# Substitutions in a minibinder against a Streptomyces DNA-binding protein

The starting design is a 73-residue minibinder that lays two helices against a sigma factor-like helix-turn-helix DNA-binding protein from Streptomyces. All structures and binding effects here are computational predictions, not experimental measurements.

Target: MRRDEQATSEDVSLRSATFTDMHRALRSLSAEHRVVLVHVYFRGMSVNRAAEVLGIPAAAVVSRTYYAMRALKDAVQACGAEA

Starting design: EIEKIEKQIVALFFEIFEANDKLGGAVKAVEESGGAPKAQKKLVALNNKLMGGKAKKMARLSKELQKAEAAAQ

Predicted starting complex, target first:
Amino acid sequence: MRRDEQATSEDVSLRSATFTDMHRALRSLSAEHRVVLVHVYFRGMSVNRAAEVLGIPAAAVVSRTYYAMRALKDAVQACGAEA
Amino acid sequence: EIEKIEKQIVALFFEIFEANDKLGGAVKAVEESGGAPKAQKKLVALNNKLMGGKAKKMARLSKELQKAEAAAQ
């Protein structure tokens, strides 16, 4: 199954990506990236609270979250392409 | 019910990806300044403006999903 899935894994897949693809992409991240996303986006911690828990400055939380979210976007696209 | 919540979570990630792209300049400013306090404060403030509502919504949807999954066993 080489190219017959292009339509399902290209433009539409970002919008239509299944929850399974998103969850798989999250699991594929480095532990550092996954932990910060979990604290901020899934546990609902403020940036300041996450900074306290992680022992790093608030700006470092934001920077790490920035790079983690970019990595997640890339992983979602890769997960859709590999199916 | 579960599928609706899951689709909302996926759609919200698209919104977050777009908002996250807008942080790049401020992130780079912190890096280029070696962590200057003014740059750090601007980055945190911009993040709160762009992401604060989206992060809260994501946490709420995640909790709703857990609740729906528990009800379905």

Binder helix 1 runs from target F19, across a hydrophobic patch formed by M22, M69 and L72, to Y66 and Y67. Helix 2 returns past target A58, A59 and V62 to Y41 and F42. Each candidate modifies the parent sequence, meaning the best design so far. Substitutions always refer to the binder.

## 1. N20D and L23F

With N20D and L23F in place, the binder is predicted to underperform the parent sequence. Binder N20 hydrogen-bonds to the backbone of target Y66; aspartate, lacking the amide donor, does not. Position 23 still rests against Y66, and binder D21 gains a salt bridge to target R70. The lost bond may outweigh that gain, though either substitution could be responsible.

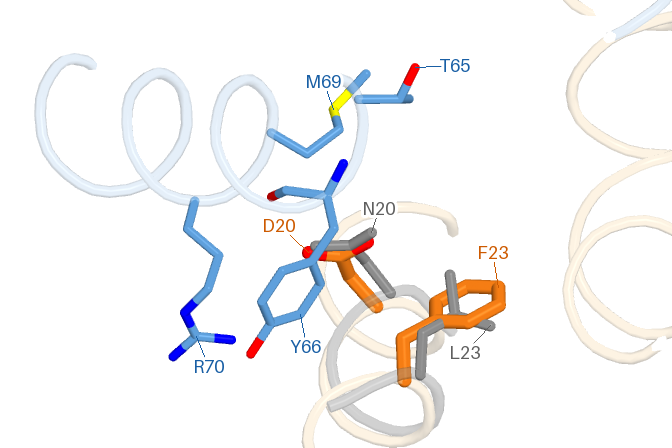
N20D and L23F near target Y66, M69 and R70, with old side chains gray, new ones orange and target residues blue. In every panel, a dashed line is a polar contact in that particular model; the text follows the consensus of the predictions, so the two can differ.

## 2. F14L and G24W

Once F14L and G24W are introduced, the modelled interaction strengthens. On helix 1, the new leucine keeps phenylalanine's contact with target L14, which binder F17 now also reaches. Tryptophan lies against target Y66, which glycine only grazed. Better hydrophobic fit or a steadier helix without glycine could explain the gain. Both substitutions are carried forward.

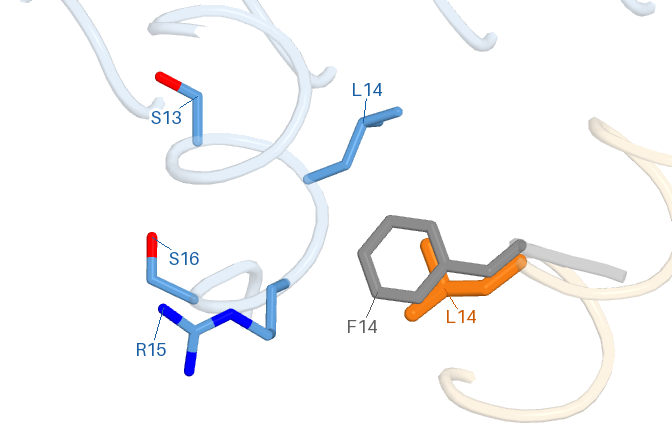
Binder F14L beside target L14 and R15.

## 3. F13L and M51L

Think of F13L with M51L as an upgrade to predicted binding. Leucine at 13 gives up target F42 but keeps M22, M69 and L72, while binder I9 gains target M22 and binder V10 gains target A17. The smaller side chain may let helix 1 settle closer. Position 51 only brushes target Y41 before and after, though its contribution cannot be excluded. Both join the parent sequence.

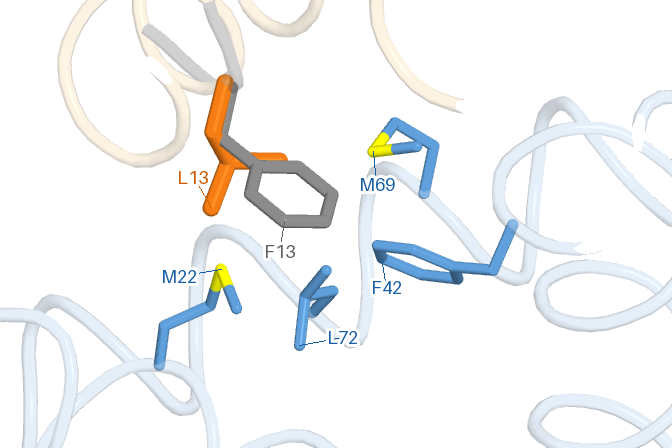
F13L among target M22, F42, M69 and L72.

## 4. A55L and S62V

In the A55L, S62V mutant, computed binding is greatly diminished. On helix 2, leucine adds target V40 to alanine's contact with Y41, and valine engages target F42. However, the backbone hydrogen bond between binder A59 and target Y41 disappears, suggesting that the added bulk pushes the helix away.

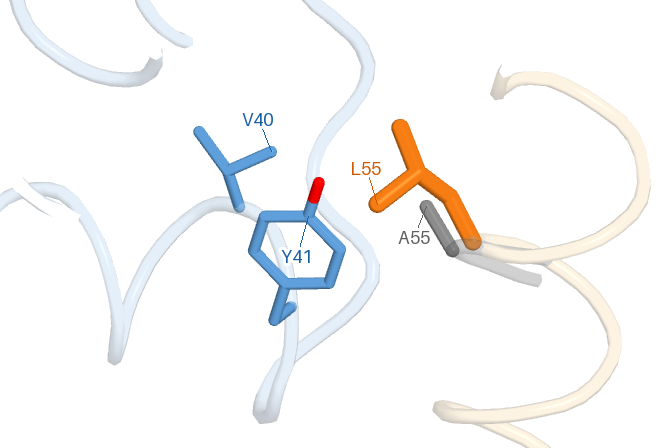
A55L beside target V40 and Y41.

## 5. E6K and V44F

The predicted binding verdict for E6K with V44F is steady. Position 6 touches target F19 with either charge. Phenylalanine at 44 keeps target A58 and A59 and adds V62, without evident benefit. The parent sequence stays.

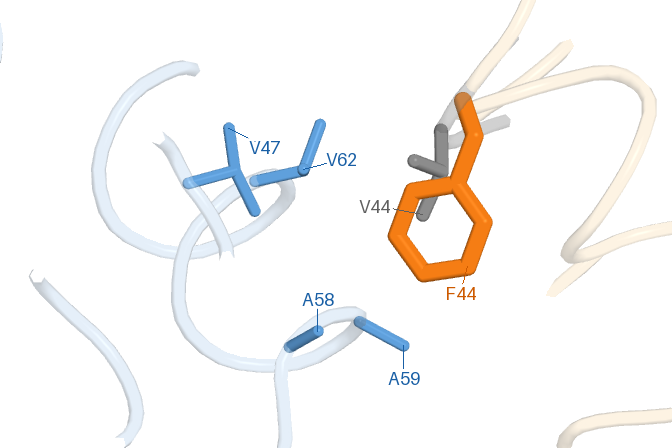
V44F near target A58, A59 and V62.

## 6. K28R and L43V

Following K28R and L43V, the target is expected to be bound about as well as by the parent sequence. Binder K28 hydrogen-bonds to target Y67 in the parent, whereas arginine finds no lasting partner. Valine at 43 retains target V62 and adds A59. Neither substitution is kept.

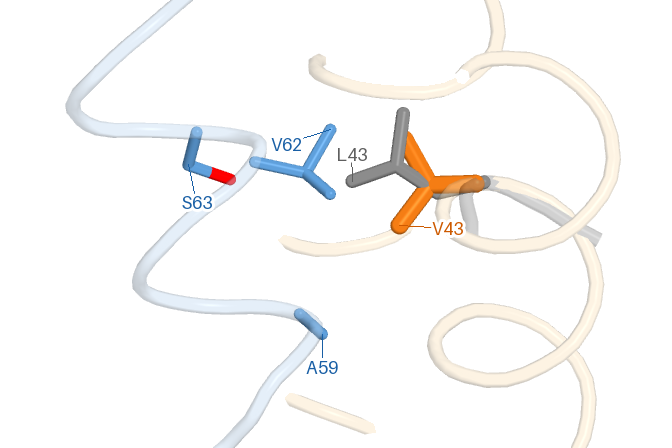
L43V near target A59, V62 and S63.

## 7. E31L and V44Y

With E31L and V44Y in place, the binder roughly matches the parent sequence in predicted binding. Target Y67 loses its hydrogen bonds from binder positions 28 and 31. Tyrosine at 44 trades target A58 and A59 for V47 and a hydrogen bond to N48, and binder F17 gains target V76. These changes may cancel, or each may matter little.

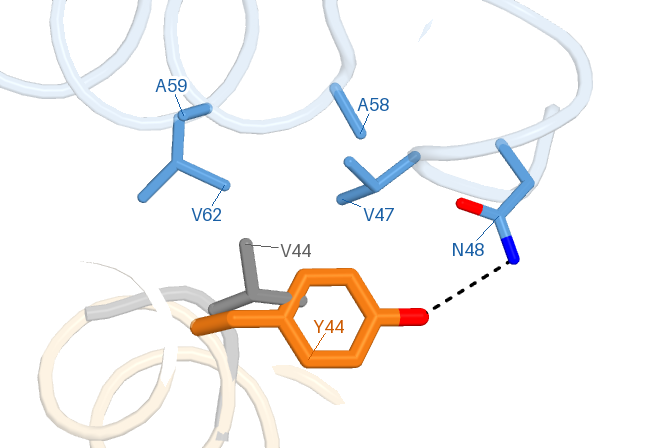
V44Y with target V47, N48, A58 and A59.

## 8. E31Q and A55W

Once E31Q and A55W are introduced, the modelled interaction weakens sharply. Glutamine preserves the hydrogen bond to target Y67, although binder K28 loses its own. Tryptophan reaches beyond target Y41 to V40, T65 and M69, but binder M58 leaves target F42 and binder A59 loses its backbone bond. The large ring plausibly acts as a wedge.

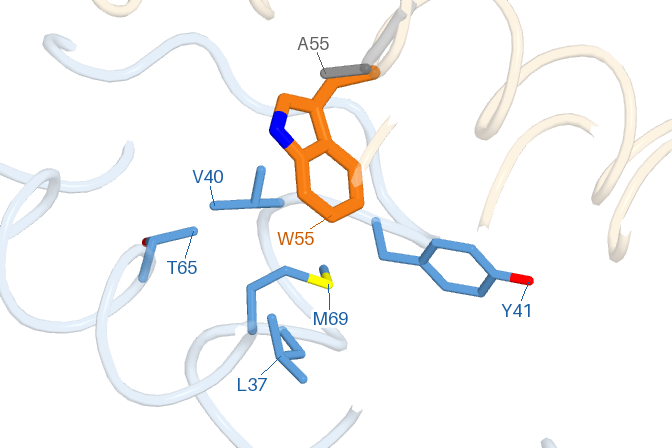
A55W among target V40, Y41, T65 and M69.

## 9. E6I and W24R

Think of E6I with W24R as a downgrade to predicted binding. Position 6 stays on target F19, and arginine leans on target Y66, which the current parent's tryptophan only skims. Binder V10 swaps target A17 for R15, and binder L13 loses target M69 and L72. Helix 1 may be shifting, but the cause is not isolated.

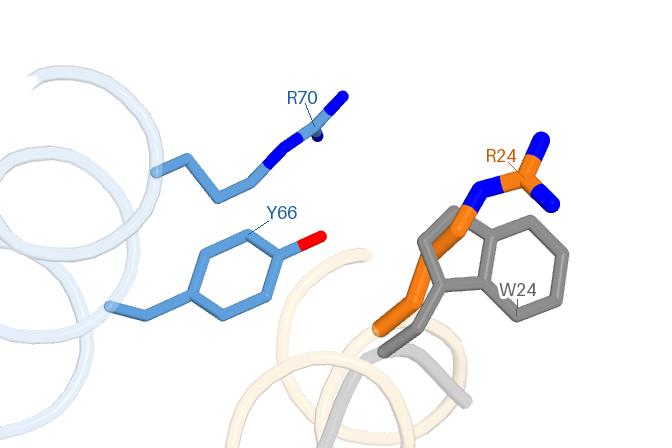
W24R beside target Y66 and R70.

## 10. L13M and L23K

In the L13M, L23K mutant, computed binding is essentially preserved. Methionine keeps target M22 and exchanges M69 and L72 for V76, so its partners remain hydrophobic. Lysine maintains leucine's contact with target Y66, probably through its hydrocarbon stem. The parent sequence is retained.

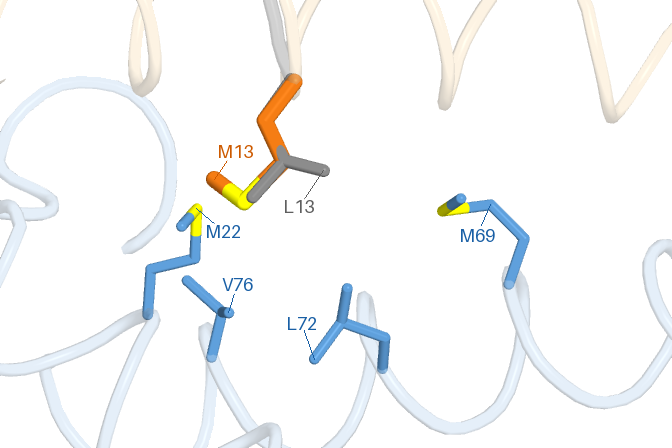
L13M among target M22, M69, L72 and V76.

## 11. I16K and Q40H

The predicted binding verdict for I16K with Q40H is much worse. Position 40 still touches target A59. Lysine at 16 keeps target Y41 but loses M69, while Y41 loses both its contact with binder A55 and its backbone bond to binder A59. A charge in this hydrophobic site probably disturbs both helices.

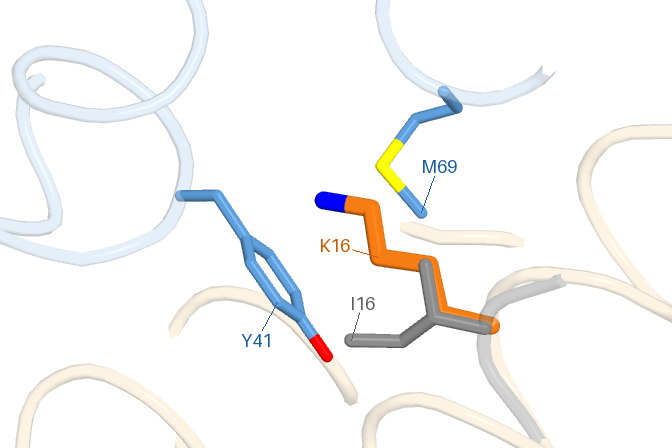
I16K beside target Y41 and M69.

## 12. V10I and L23F

Following V10I and L23F, the target is expected to be bound less well than by the parent sequence. Isoleucine keeps target F19 and trades A17 for T18 and M22. Phenylalanine touches target V62 as well as Y66, and binder L13 loses target M69. Candidate 1 also carries L23F, which casts suspicion on the ring without proving it responsible.

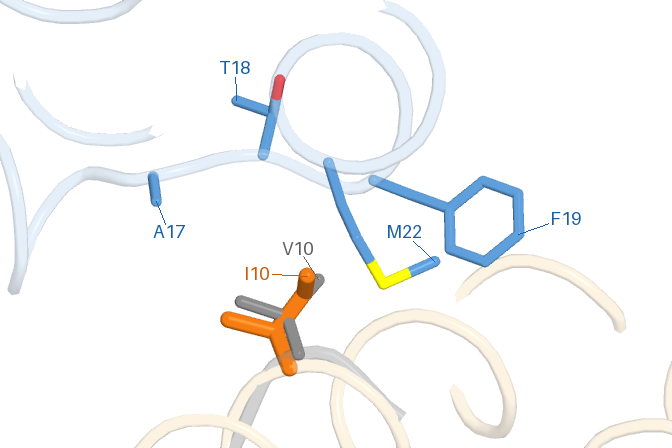
V10I near target A17, T18, F19 and M22.

## 13. L14F and A55W

With L14F and A55W in place, the binder is predicted to fall far short of the parent sequence. Binder positions 14 and 17 both lose target L14, and helix 1 also sheds contacts with target A17 and M69. Tryptophan adds target V40, V47 and a hydrogen bond to Y41, yet bulk at 55 again appears to unseat the binder.

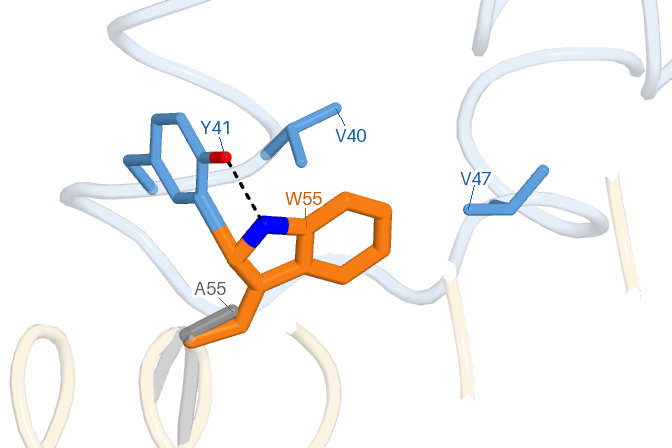
A55W near target V40, Y41 and V47, with the old binder laid onto the new pose.

## 14. E6Y and F17Y

Once E6Y and F17Y are introduced, the modelled interaction weakens greatly. Position 17 keeps target M69 and K73 but loses L14 and L72, perhaps because a hydroxyl suits those leucines poorly. Tyrosine at 6 stays on target F19 and could be crowding its neighbours: binder I9 and V10 both lose that ring, and V10 also loses target A17.

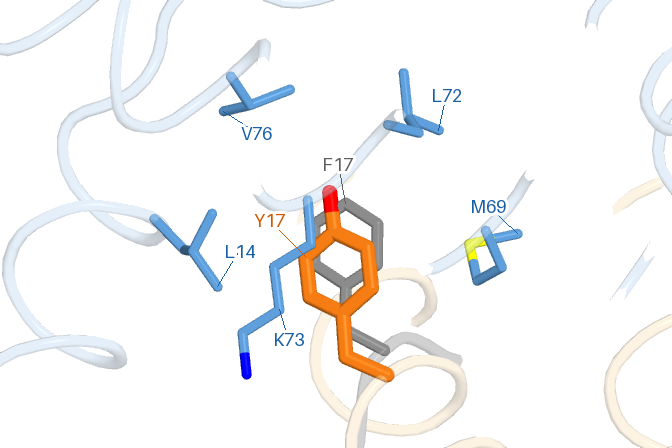
F17Y among target L14, M69, L72 and K73.

## 15. E6Q and S62W

Think of E6Q with S62W as neutral for predicted binding. Glutamine maintains contact with target F19. Tryptophan lies against target F19 and F42, where serine hardly reached F42. There seems to be room for a large ring here, but the pair is not adopted.

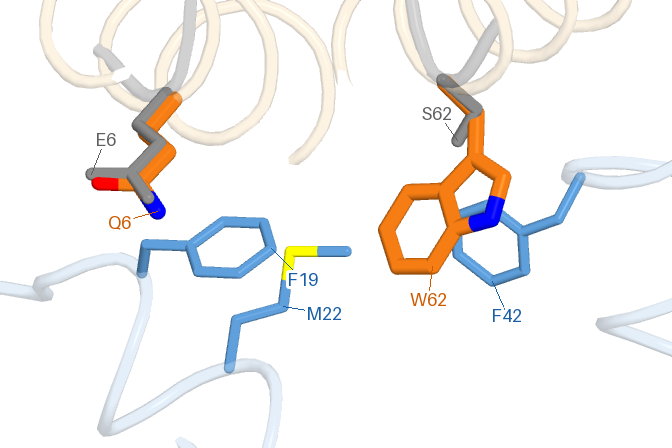
S62W and E6Q near target F19, M22 and F42.

## 16. E31Q and S62Y

In the E31Q, S62Y mutant, computed binding is about the same. Tyrosine contacts target F19, H23 and F42, hydrogen-bonding to H23. Target Y67 keeps its bond to binder position 31 and loses the one to binder K28. Tolerance of E31Q here points to A55W as the likely problem in candidate 8.

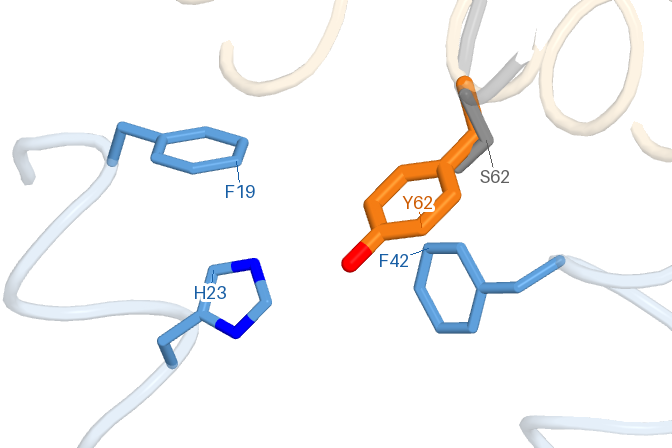
S62Y beside target F19, H23 and F42.

## 17. M58R and A59Y

The predicted binding verdict for M58R with A59Y is worse. Arginine retains methionine's contacts with target Y41 and F42. Tyrosine keeps the backbone bond and adds target F42, R43 and G44. Binder V10 loses target A17 and binder L13 loses target M69, but candidate 10 tolerates those losses, so the contacts offer no clear explanation.

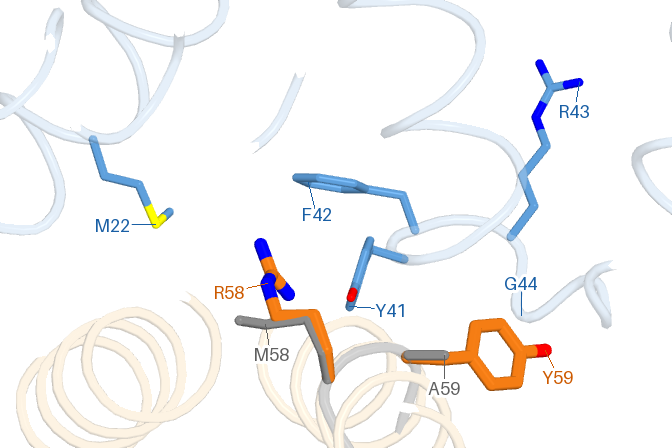
A59Y and M58R near target Y41, F42, R43 and G44.

## What the predictions favor

The best design is candidate 3, carrying F13L, F14L, G24W and M51L. It is predicted to bind far better than the starting design, with a confidently modelled interface.

Final design: EIEKIEKQIVALLLEIFEANDKLWGAVKAVEESGGAPKAQKKLVALNNKLLGGKAKKMARLSKELQKAEAAAQ

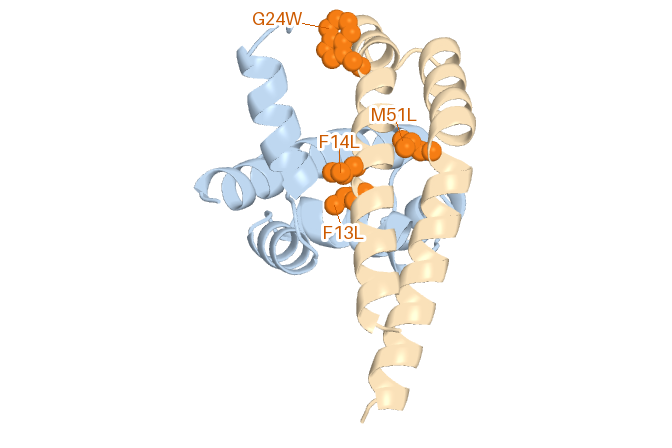
The final complex, with the target pale blue, the binder pale orange and side chains that differ from the start as orange spheres.

Because substitutions come in pairs, preferences at single positions are inferences. On binder helix 1, the predictions favor a hydrophobic face of I9, V10, L13, L14, I16 and F17 against target L14, F19, M22, M69 and L72. Alongside it, the best design has W24 near target Y66, an amide at 20 bonding to that residue's backbone, and an acid at 21 pairing with target K73. On helix 2, they favor a small alanine at 55, apparently allowing binder A59 to bond to the backbone of target Y41.

Binder positions 6, 28, 31, 43, 44 and 62 accept some variation without predicted gain, even when contacts are added. The predictions argue most strongly against bulk at 55, and also suggest avoiding lysine at 16, tyrosine at 17, aspartate at 20 and phenylalanine at 23.